The target, a Cellvibrionales transporter or one domain of it: MHIEYGRFLFILCLLPAAARGDGSSIDKVYHPYVEQLEWELEWRLTHADENPLTGTKGEQKHRFGLGRAVSEFVFIEGYLIAEDSAGENFDLAAYEFDFLWQLSEQGEYSLDYGLLLELEKTHNEDVWEFSTTLLLEREFGRFSGTANLGVEYEWGEGIQDEVETSLALQTRYRYSPRLEPAVELYTGEDTLGVGPVLLGMERLGPMKALRWEAGAIFGLDSDTADYTLRAVLEYEF

The starting binder, a nanobody of 115 residues: QLQLVESGGGLVQAGGSMRLSCAASRNIFYAETGWHRQAPGKQRELVAKITFDVTFYADSVKGRFTISRDNTKNTVYLQMNSLKVEDTAVYYCAAIYPRSTYDYWGQGTQVTVSS

The predicted pose of the binder on its target:
Amino acid sequence: MHIEYGRFLFILCLLPAAARGDGSSIDKVYHPYVEQLEWELEWRLTHADENPLTGTKGEQKHRFGLGRAVSEFVFIEGYLIAEDSAGENFDLAAYEFDFLWQLSEQGEYSLDYGLLLELEKTHNEDVWEFSTTLLLEREFGRFSGTANLGVEYEWGEGIQDEVETSLALQTRYRYSPRLEPAVELYTGEDTLGVGPVLLGMERLGPMKALRWEAGAIFGLDSDTADYTLRAVLEYEF
Amino acid sequence: QLQLVESGGGLVQAGGSMRLSCAASRNIFYAETGWHRQAPGKQRELVAKITFDVTFYADSVKGRFTISRDNTKNTVYLQMNSLKVEDTAVYYCAAIYPRSTYDYWGQGTQVTVSS
């Protein structure tokens, strides 16, 4: 009771109140596991009701990813990121490269852990972002708890270097291998939100699967969109 | 990597009983785990599986076989009663973690039912 309670509180207190940011950290919760797959295609959508910091309504971000496990413990993925805001235009916004490193085998310790490294470049601008995220996961009977603790560094031409921190939490109920209801919490520089998510999976054959997520995250402060909808489709082959 | 080791196979008379065990090197409570079998010249077939407390049985073994799990030992059991000659096969333990697309397999254990 004593040490574990103190460690949990200590982690939450280490996320500093950061300088004003210009984006939401509501996206998805990553897990510290590498799947032995040939390839993965991903489509991910977030739709924010309104960006309270800019006033932009109906902001949508689309991520199109192609990835592959390159070893038992390492997965790499590249994304094209497109945004549709203030209208009908579907504009390329950024490129991203992800490196997922599983640092423990599932169930080997009382806590599973890994690292996610992300490098992003803004389209048509010399602006870069590097992120390091610690991924933690633990099983509690039929519940699974996951934490993502991130530090992001942004730099480039015409901007001041900026460091931001973030925390995402997920609790899943393991209803079945194909369907898991969950609750997610996001906090960061200009973000505080919580909401329900459904995670699903359908096995389509040997080495083939369709994974999906659908969720709604509701803002709890004035700097966060009233709601952010999320959809994810991942096809593995 | 998860390792699965089967034990408990051997020779048994028709009408008899046998219990197979599959010991896992990691926690398997939330994994779909189960037993498959392969008779000579036939395709491997699912016999029984268990996820948490939900079980499934092939029609050919319903009422005769029972799958169970001991989470403190990371072990899955197959209790086989009223054995028939047709149950003769190599029995394999398999496990799939949630949202995984690949299976972990044991090396198999021979079950032979004599008439």

The site on the target spanned strands and loops, mixing acidic residues (E35, E105, E139, E180, E236) with arginines (R142, R174, R203, R211) and the nonpolar P177 and M201. The binder's CDR1 loop lay against target E105 and E139, CDR2 against R142 and R174, and CDR3 across E35, R174, R203 and R211. All structures and outcomes were computed, so each effect on binding is a prediction. Each variant carried swaps in the binder and was compared with the best design so far, the reference.

The first variant was P98F/R99M. P98 had rested on target R174, while R99 lay against target R211 and hydrogen-bonded to it through the backbone. The predicted affinity exceeded that of the start, and this variant became the reference. F98 spread over target R174, S176, P177 and E180. M99 kept the bond to R211, added a backbone bond to P177, and packed against R178, E180 and L199 through M201. Fuller packing and relief of repulsion between two arginines probably helped, though the swaps' shares could not be separated.

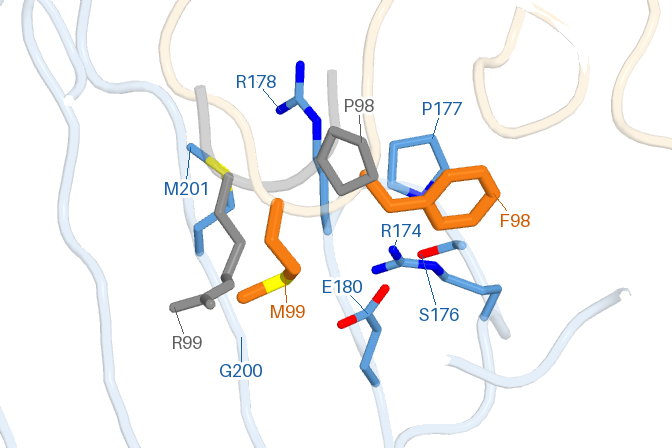
R99M and P98F are shown near target R174, P177, E180 and M201, with old side chains gray, new ones orange and target residues blue. Here and below, any dashes link polar atoms that lie close in one sampled model; a bond that most other predictions lack is treated as absent in the text.

In F98N/Y102R/D103N, the ring at 98 was replaced along with Y102, which touched target Q36, L37 and M207, and D103, which formed a salt bridge with target R203. The modeled affinity sank far below the reference. No reliable pose emerged, but removing an acid and adding an arginine plausibly suited the nearby target arginines poorly.

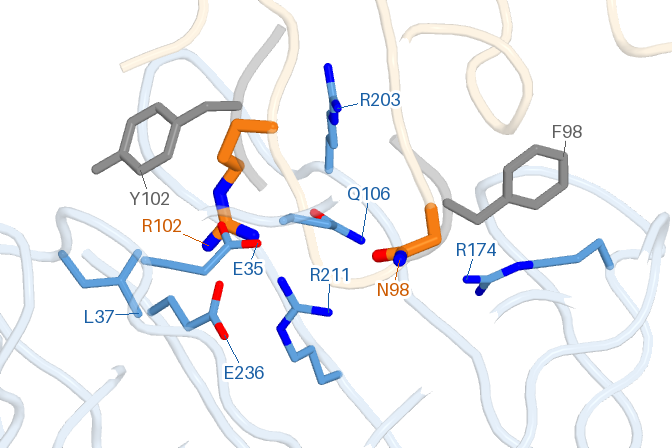
Y102R and F98N are laid onto the reference pose near target E35, L37, R174 and R203.

F52E/M99N changed F52, which lay on target G141, R142 and R174, and the methionine beside target M201. These swaps were predicted to weaken binding greatly. The binder could not be placed with confidence, so lost nonpolar packing was only a possible cause.

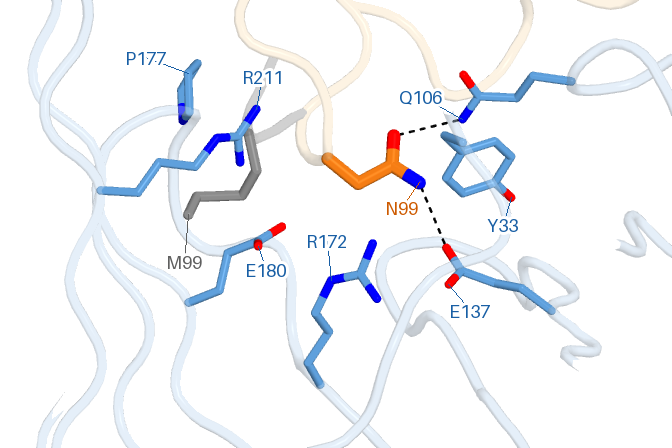
M99N is shown with target R172, P177, E180 and R211.

Y30R/F52Y/S100T involved all three loops. Y30 had touched target E139, F52 had covered R142 and R174, and S100 had hydrogen-bonded to target E35 and R203. Introducing the swaps brought a decline in computed binding. R30 formed salt bridges with target D112 and E139, and Y52 bonded to E139 and R174. However, T100 only grazed the target, and binder T101 lost hydrogen bonds to R211 and E236. A branched residue at 100 may have unsettled CDR3, costing more than the new polar contacts returned.

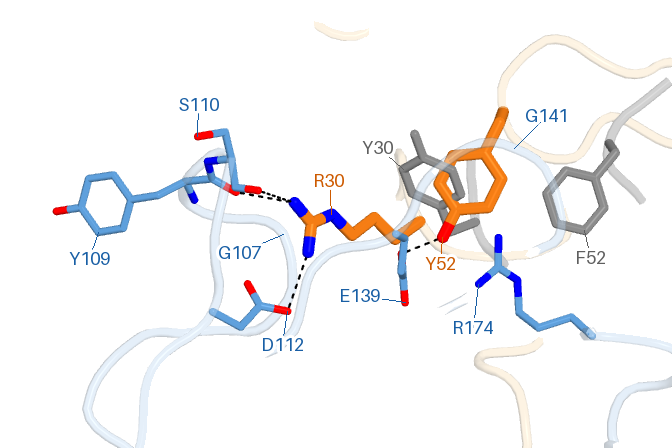
Y30R and F52Y are shown with target Y109, D112, E139 and R174.

R26Y/E32D/M99F replaced R26, salt-bridged to target E105, along with E32 and M99, both in contact with target P177. The combination was a heavy loser in predicted binding. No dependable structure resulted, though a rigid ring at 99 may not have fitted where flexible methionine had.

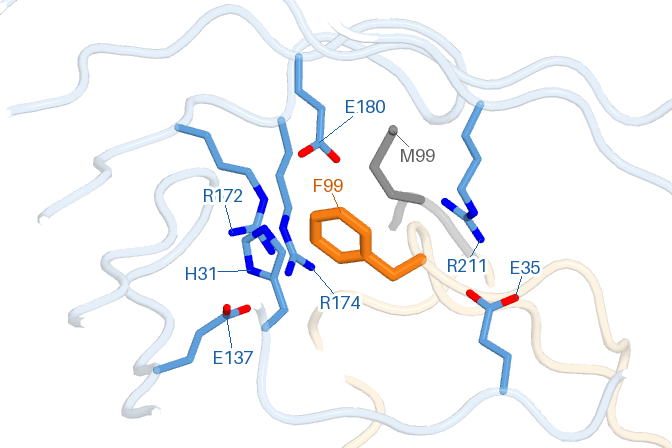
M99F is shown with target E35, R174, E180 and R211.

V54P/F98Y altered a valine that only brushed target R142 and added a hydroxyl to the ring lying on target P177. The modeled hold on the target was neither appreciably tighter nor looser, and the reference stayed. P54 made no lasting contact, while Y98 still covered target R174, S176 and P177, though no longer E180. That surface apparently accepted either ring.

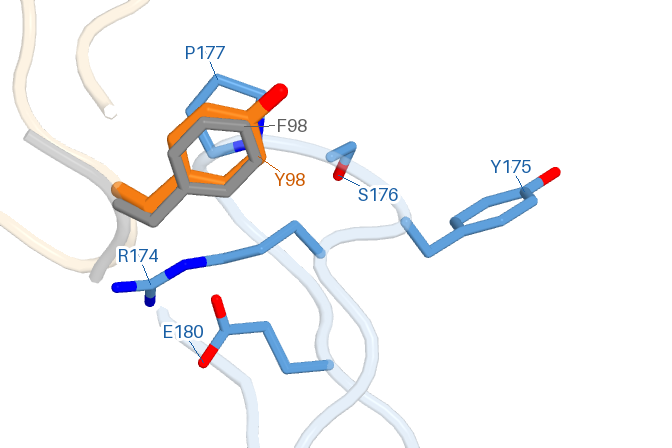
F98Y is shown with target R174, S176, P177 and E180.

M99I/D103T put branched side chains in place of the methionine near target M201 and the aspartate paired with target R203. The predicted affinity trailed that of the reference by a wide margin. The pose was uncertain, but threonine could not have kept the salt bridge, and the shape of isoleucine may have added a cost.

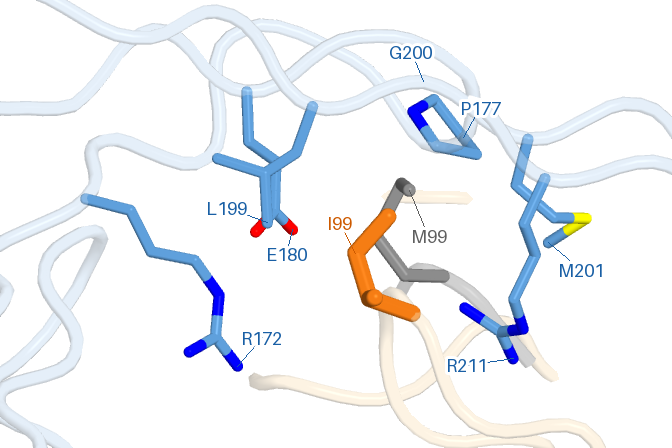
M99I is shown with target P177, E180, M201 and R211.

R26L/F98Y/Y102W changed the residues that met target E105, P177 and Q36, respectively. This variant's computed affinity fell far below the reference, and its placement was unresolved. Since F98Y had been tolerated earlier, suspicion fell on leucine at 26 or the bulky tryptophan at 102.

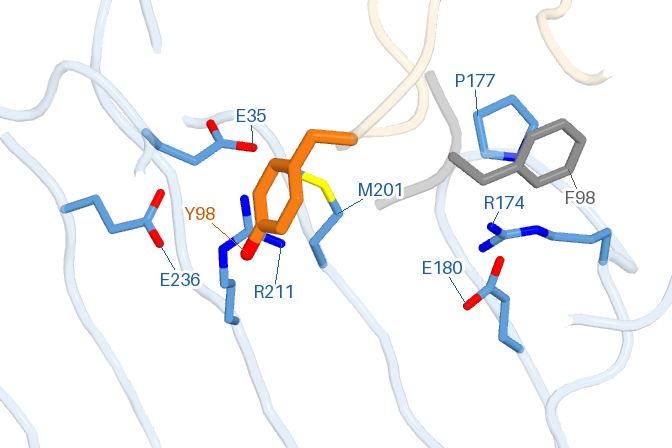
F98Y is laid onto the reference pose near target R174, P177 and E180.

F52D/Y102N exchanged two rings for small polar groups, one beside target R142 and R174, the other beside target Q36, L37 and M207. The swaps left predicted binding about as it was and were not carried forward. D52 formed salt bridges with both arginines, and N102 bonded to the backbone of target V34 and Q36, while binder T101 lost hydrogen bonds to R211 and E236. The gains seemingly balanced the lost bonds and packing.

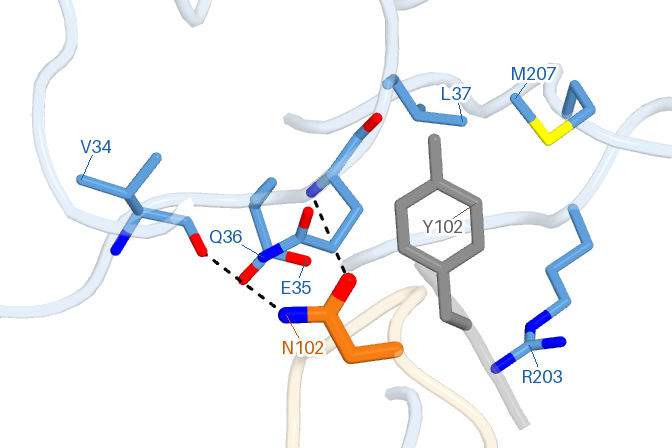
Y102N is shown with target V34, Q36, L37 and M207.

Y30L/M99R replaced the tyrosine on target E139 and returned the methionine beside target R211 to arginine. What followed was a steep decline in modeled binding, with no trustworthy pose. Renewed repulsion from R211 was a likely contributor, although the leucine could not be cleared.

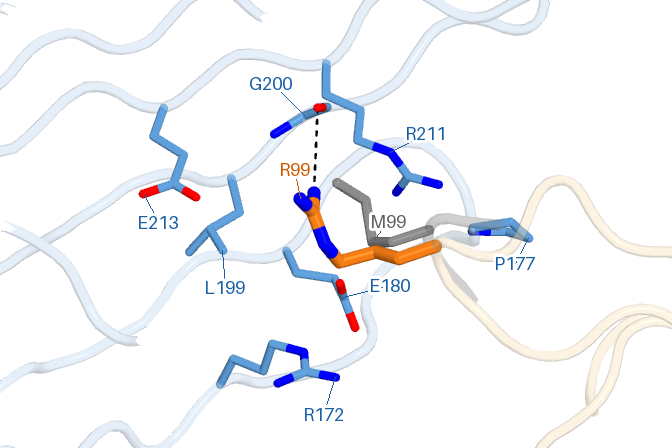
M99R is shown with target R172, P177, E180 and R211.

N27Q/E32K/F98G changed N27, which skimmed target G107, and two residues resting on target P177. For predicted binding, this set was a loser by a large margin. Its contacts could not be assigned, but glycine offered no side chain to replace the ring and probably loosened CDR3. Reversing the charge at 32 may also have hurt.

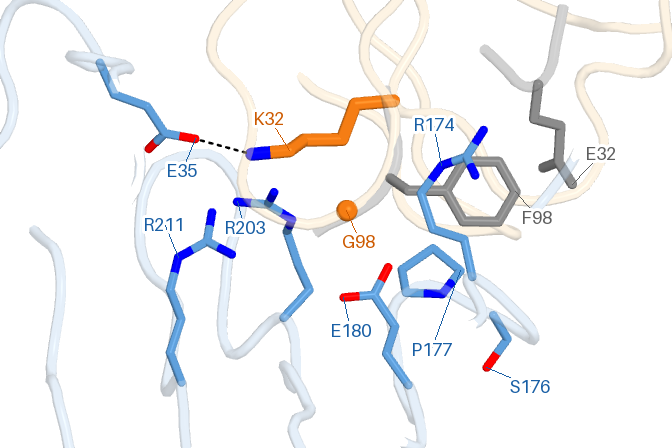
F98G and E32K are shown with target R174, S176, P177 and E180.

The next change was V54Q/M99F/S100G. V54 had scarcely reached target R142, M99 had packed near M201, and S100 had bonded to target E35 and R203. The computed hold was far looser, and no clear pose was found. Phenylalanine at 99 had again accompanied a large loss, though removing the serine hydroxyl offered another explanation.

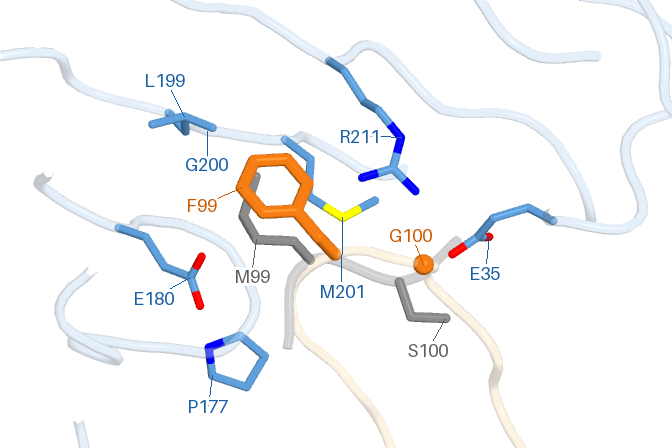
M99F and S100G are laid onto the reference pose near target E35, P177, M201 and R211.

F52E/F98Y/S100M altered both rings touching target R174 and the serine bonded to target E35. The expected affinity lagged far behind that of the reference, leaving no credible structure. Because an acid at 52 and tyrosine at 98 had each been tolerated, methionine at 100 was the likeliest cause, although glutamate need not behave like the shorter aspartate.

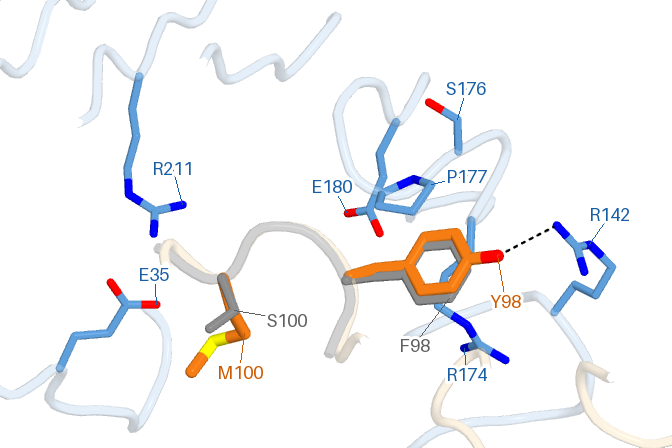
F98Y and S100M are shown with target E35, R174, P177 and R211.

R26Y/Y30I/Y102N replaced the arginine paired with target E105, the tyrosine on target E139 and the tyrosine bonded to target Q36. The predicted affinity rose above the reference, and all three swaps were carried forward. Y26 hydrogen-bonded to target E105 and lay along G107 and E108. I30 packed against target Q106 and E139, its backbone bonding to R174, and N102 again held the backbone of target V34 and Q36. Better CDR1 packing may have made the difference, but no swap was isolated. The result also suggested that R26Y had not by itself caused the earlier loss with E32D/M99F.

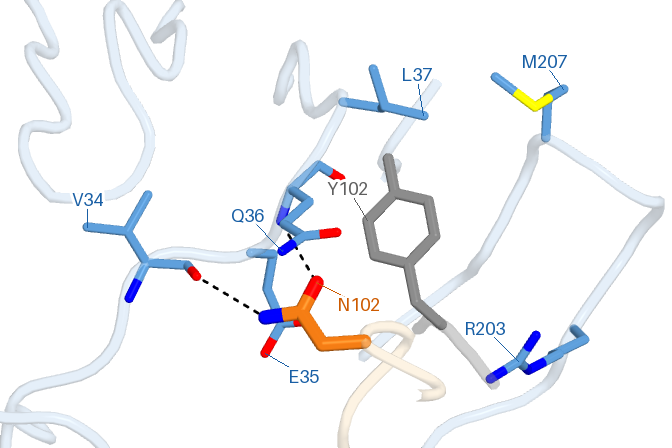
Y102N is shown with target V34, E35, Q36 and R203.

I30N/I96S/M99T made three nonpolar residues polar. I30 had touched target Q106, E139 and R174, I96 had no stable contact, and M99 had reached from target P177 to M201. The swaps strengthened modeled binding, and the variant became the reference. N30 hydrogen-bonded to target E139, and binder N27 and Y97 gained bonds to the backbone of target G107 and Q106, respectively. S96 just reached target R203, while T99 packed less widely than methionine but retained P177, E180 and the backbone bond to R211. The added hydrogen bonds may have outweighed the lost packing.

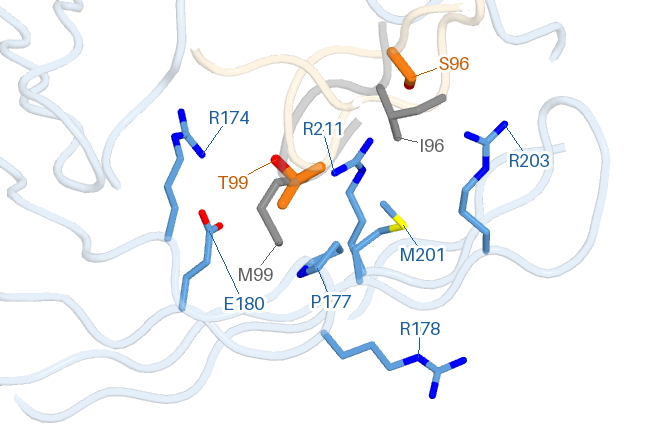
M99T and I96S are shown with target P177, E180, R203 and R211.

S96R/F98M/D103S changed the serine near target R203, the ring on target P177 and the aspartate paired with R203. Introducing them produced a large decline in predicted binding, so the reference stood. R96 pressed its positive charge close to R203, S103 made no steady contact, and M98 no longer reached target E180. Binder T101 and N102 also lost bonds to target E236 and V34, respectively. Trading attraction to R203 for repulsion probably explained much of the loss.

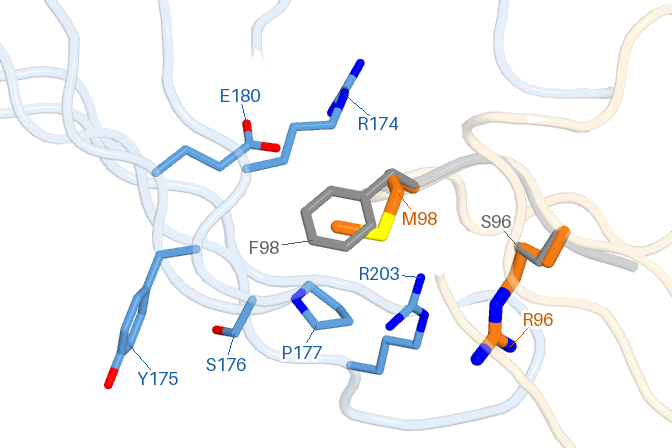
F98M and S96R are shown with target R174, P177, E180 and R203.

The best design overall came from the I30N/I96S/M99T variant. It differed from the start by R26Y/Y30N/I96S/P98F/R99T/Y102N and was predicted to bind far better, through a confidently modeled interface.

Its sequence: QLQLVESGGGLVQAGGSMRLSCAASYNIFNAETGWHRQAPGKQRELVAKITFDVTFYADSVKGRFTISRDNTKNTVYLQMNSLKVEDTAVYYCAASYFTSTNDYWGQGTQVTVSS

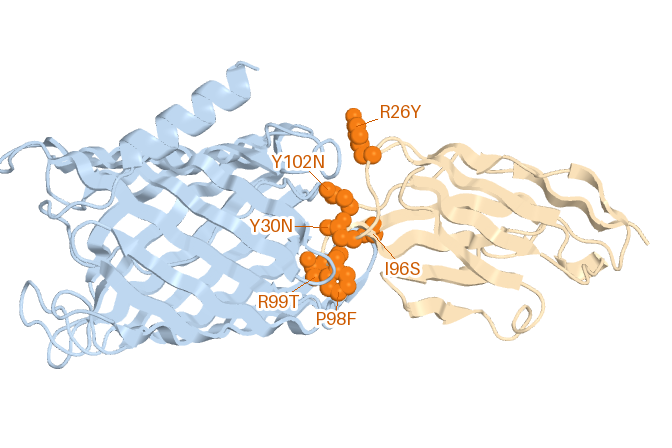
The whole final complex is shown with the target pale blue, the binder pale orange and the side chains that differ from the start as orange spheres.

Against this target, the predictions favored an interface carried mainly by CDR3. Binder position 98 was best served by an aromatic ring over target R174, S176 and P177. Position 99, beside target R211, did well with uncharged methionine or threonine, whereas variants bringing in arginine, phenylalanine, asparagine or isoleucine fared badly. Small polar residues followed: S100 and T101 bonded to target E35, T101 also to E236, and N102 to the backbone of target V34 and Q36. D103 supplied an acid for target R203, and every variant lacking it ranked far lower.

The other loops allowed more choice. The favored CDR1 had tyrosine at 26 along target E105, G107 and E108, and asparagine at 30 bonded to target E139. In CDR2, position 52 could meet target R142 and R174 with phenylalanine or aspartate, although both glutamate variants did poorly. Because swaps always came in groups, each preference remains an inference. Taken together, the predictions argued against placing positive charge beside target R203 or R211, removing the binder's ring at 98, putting arginine or tryptophan at 102, and replacing binder E32, S100 or D103.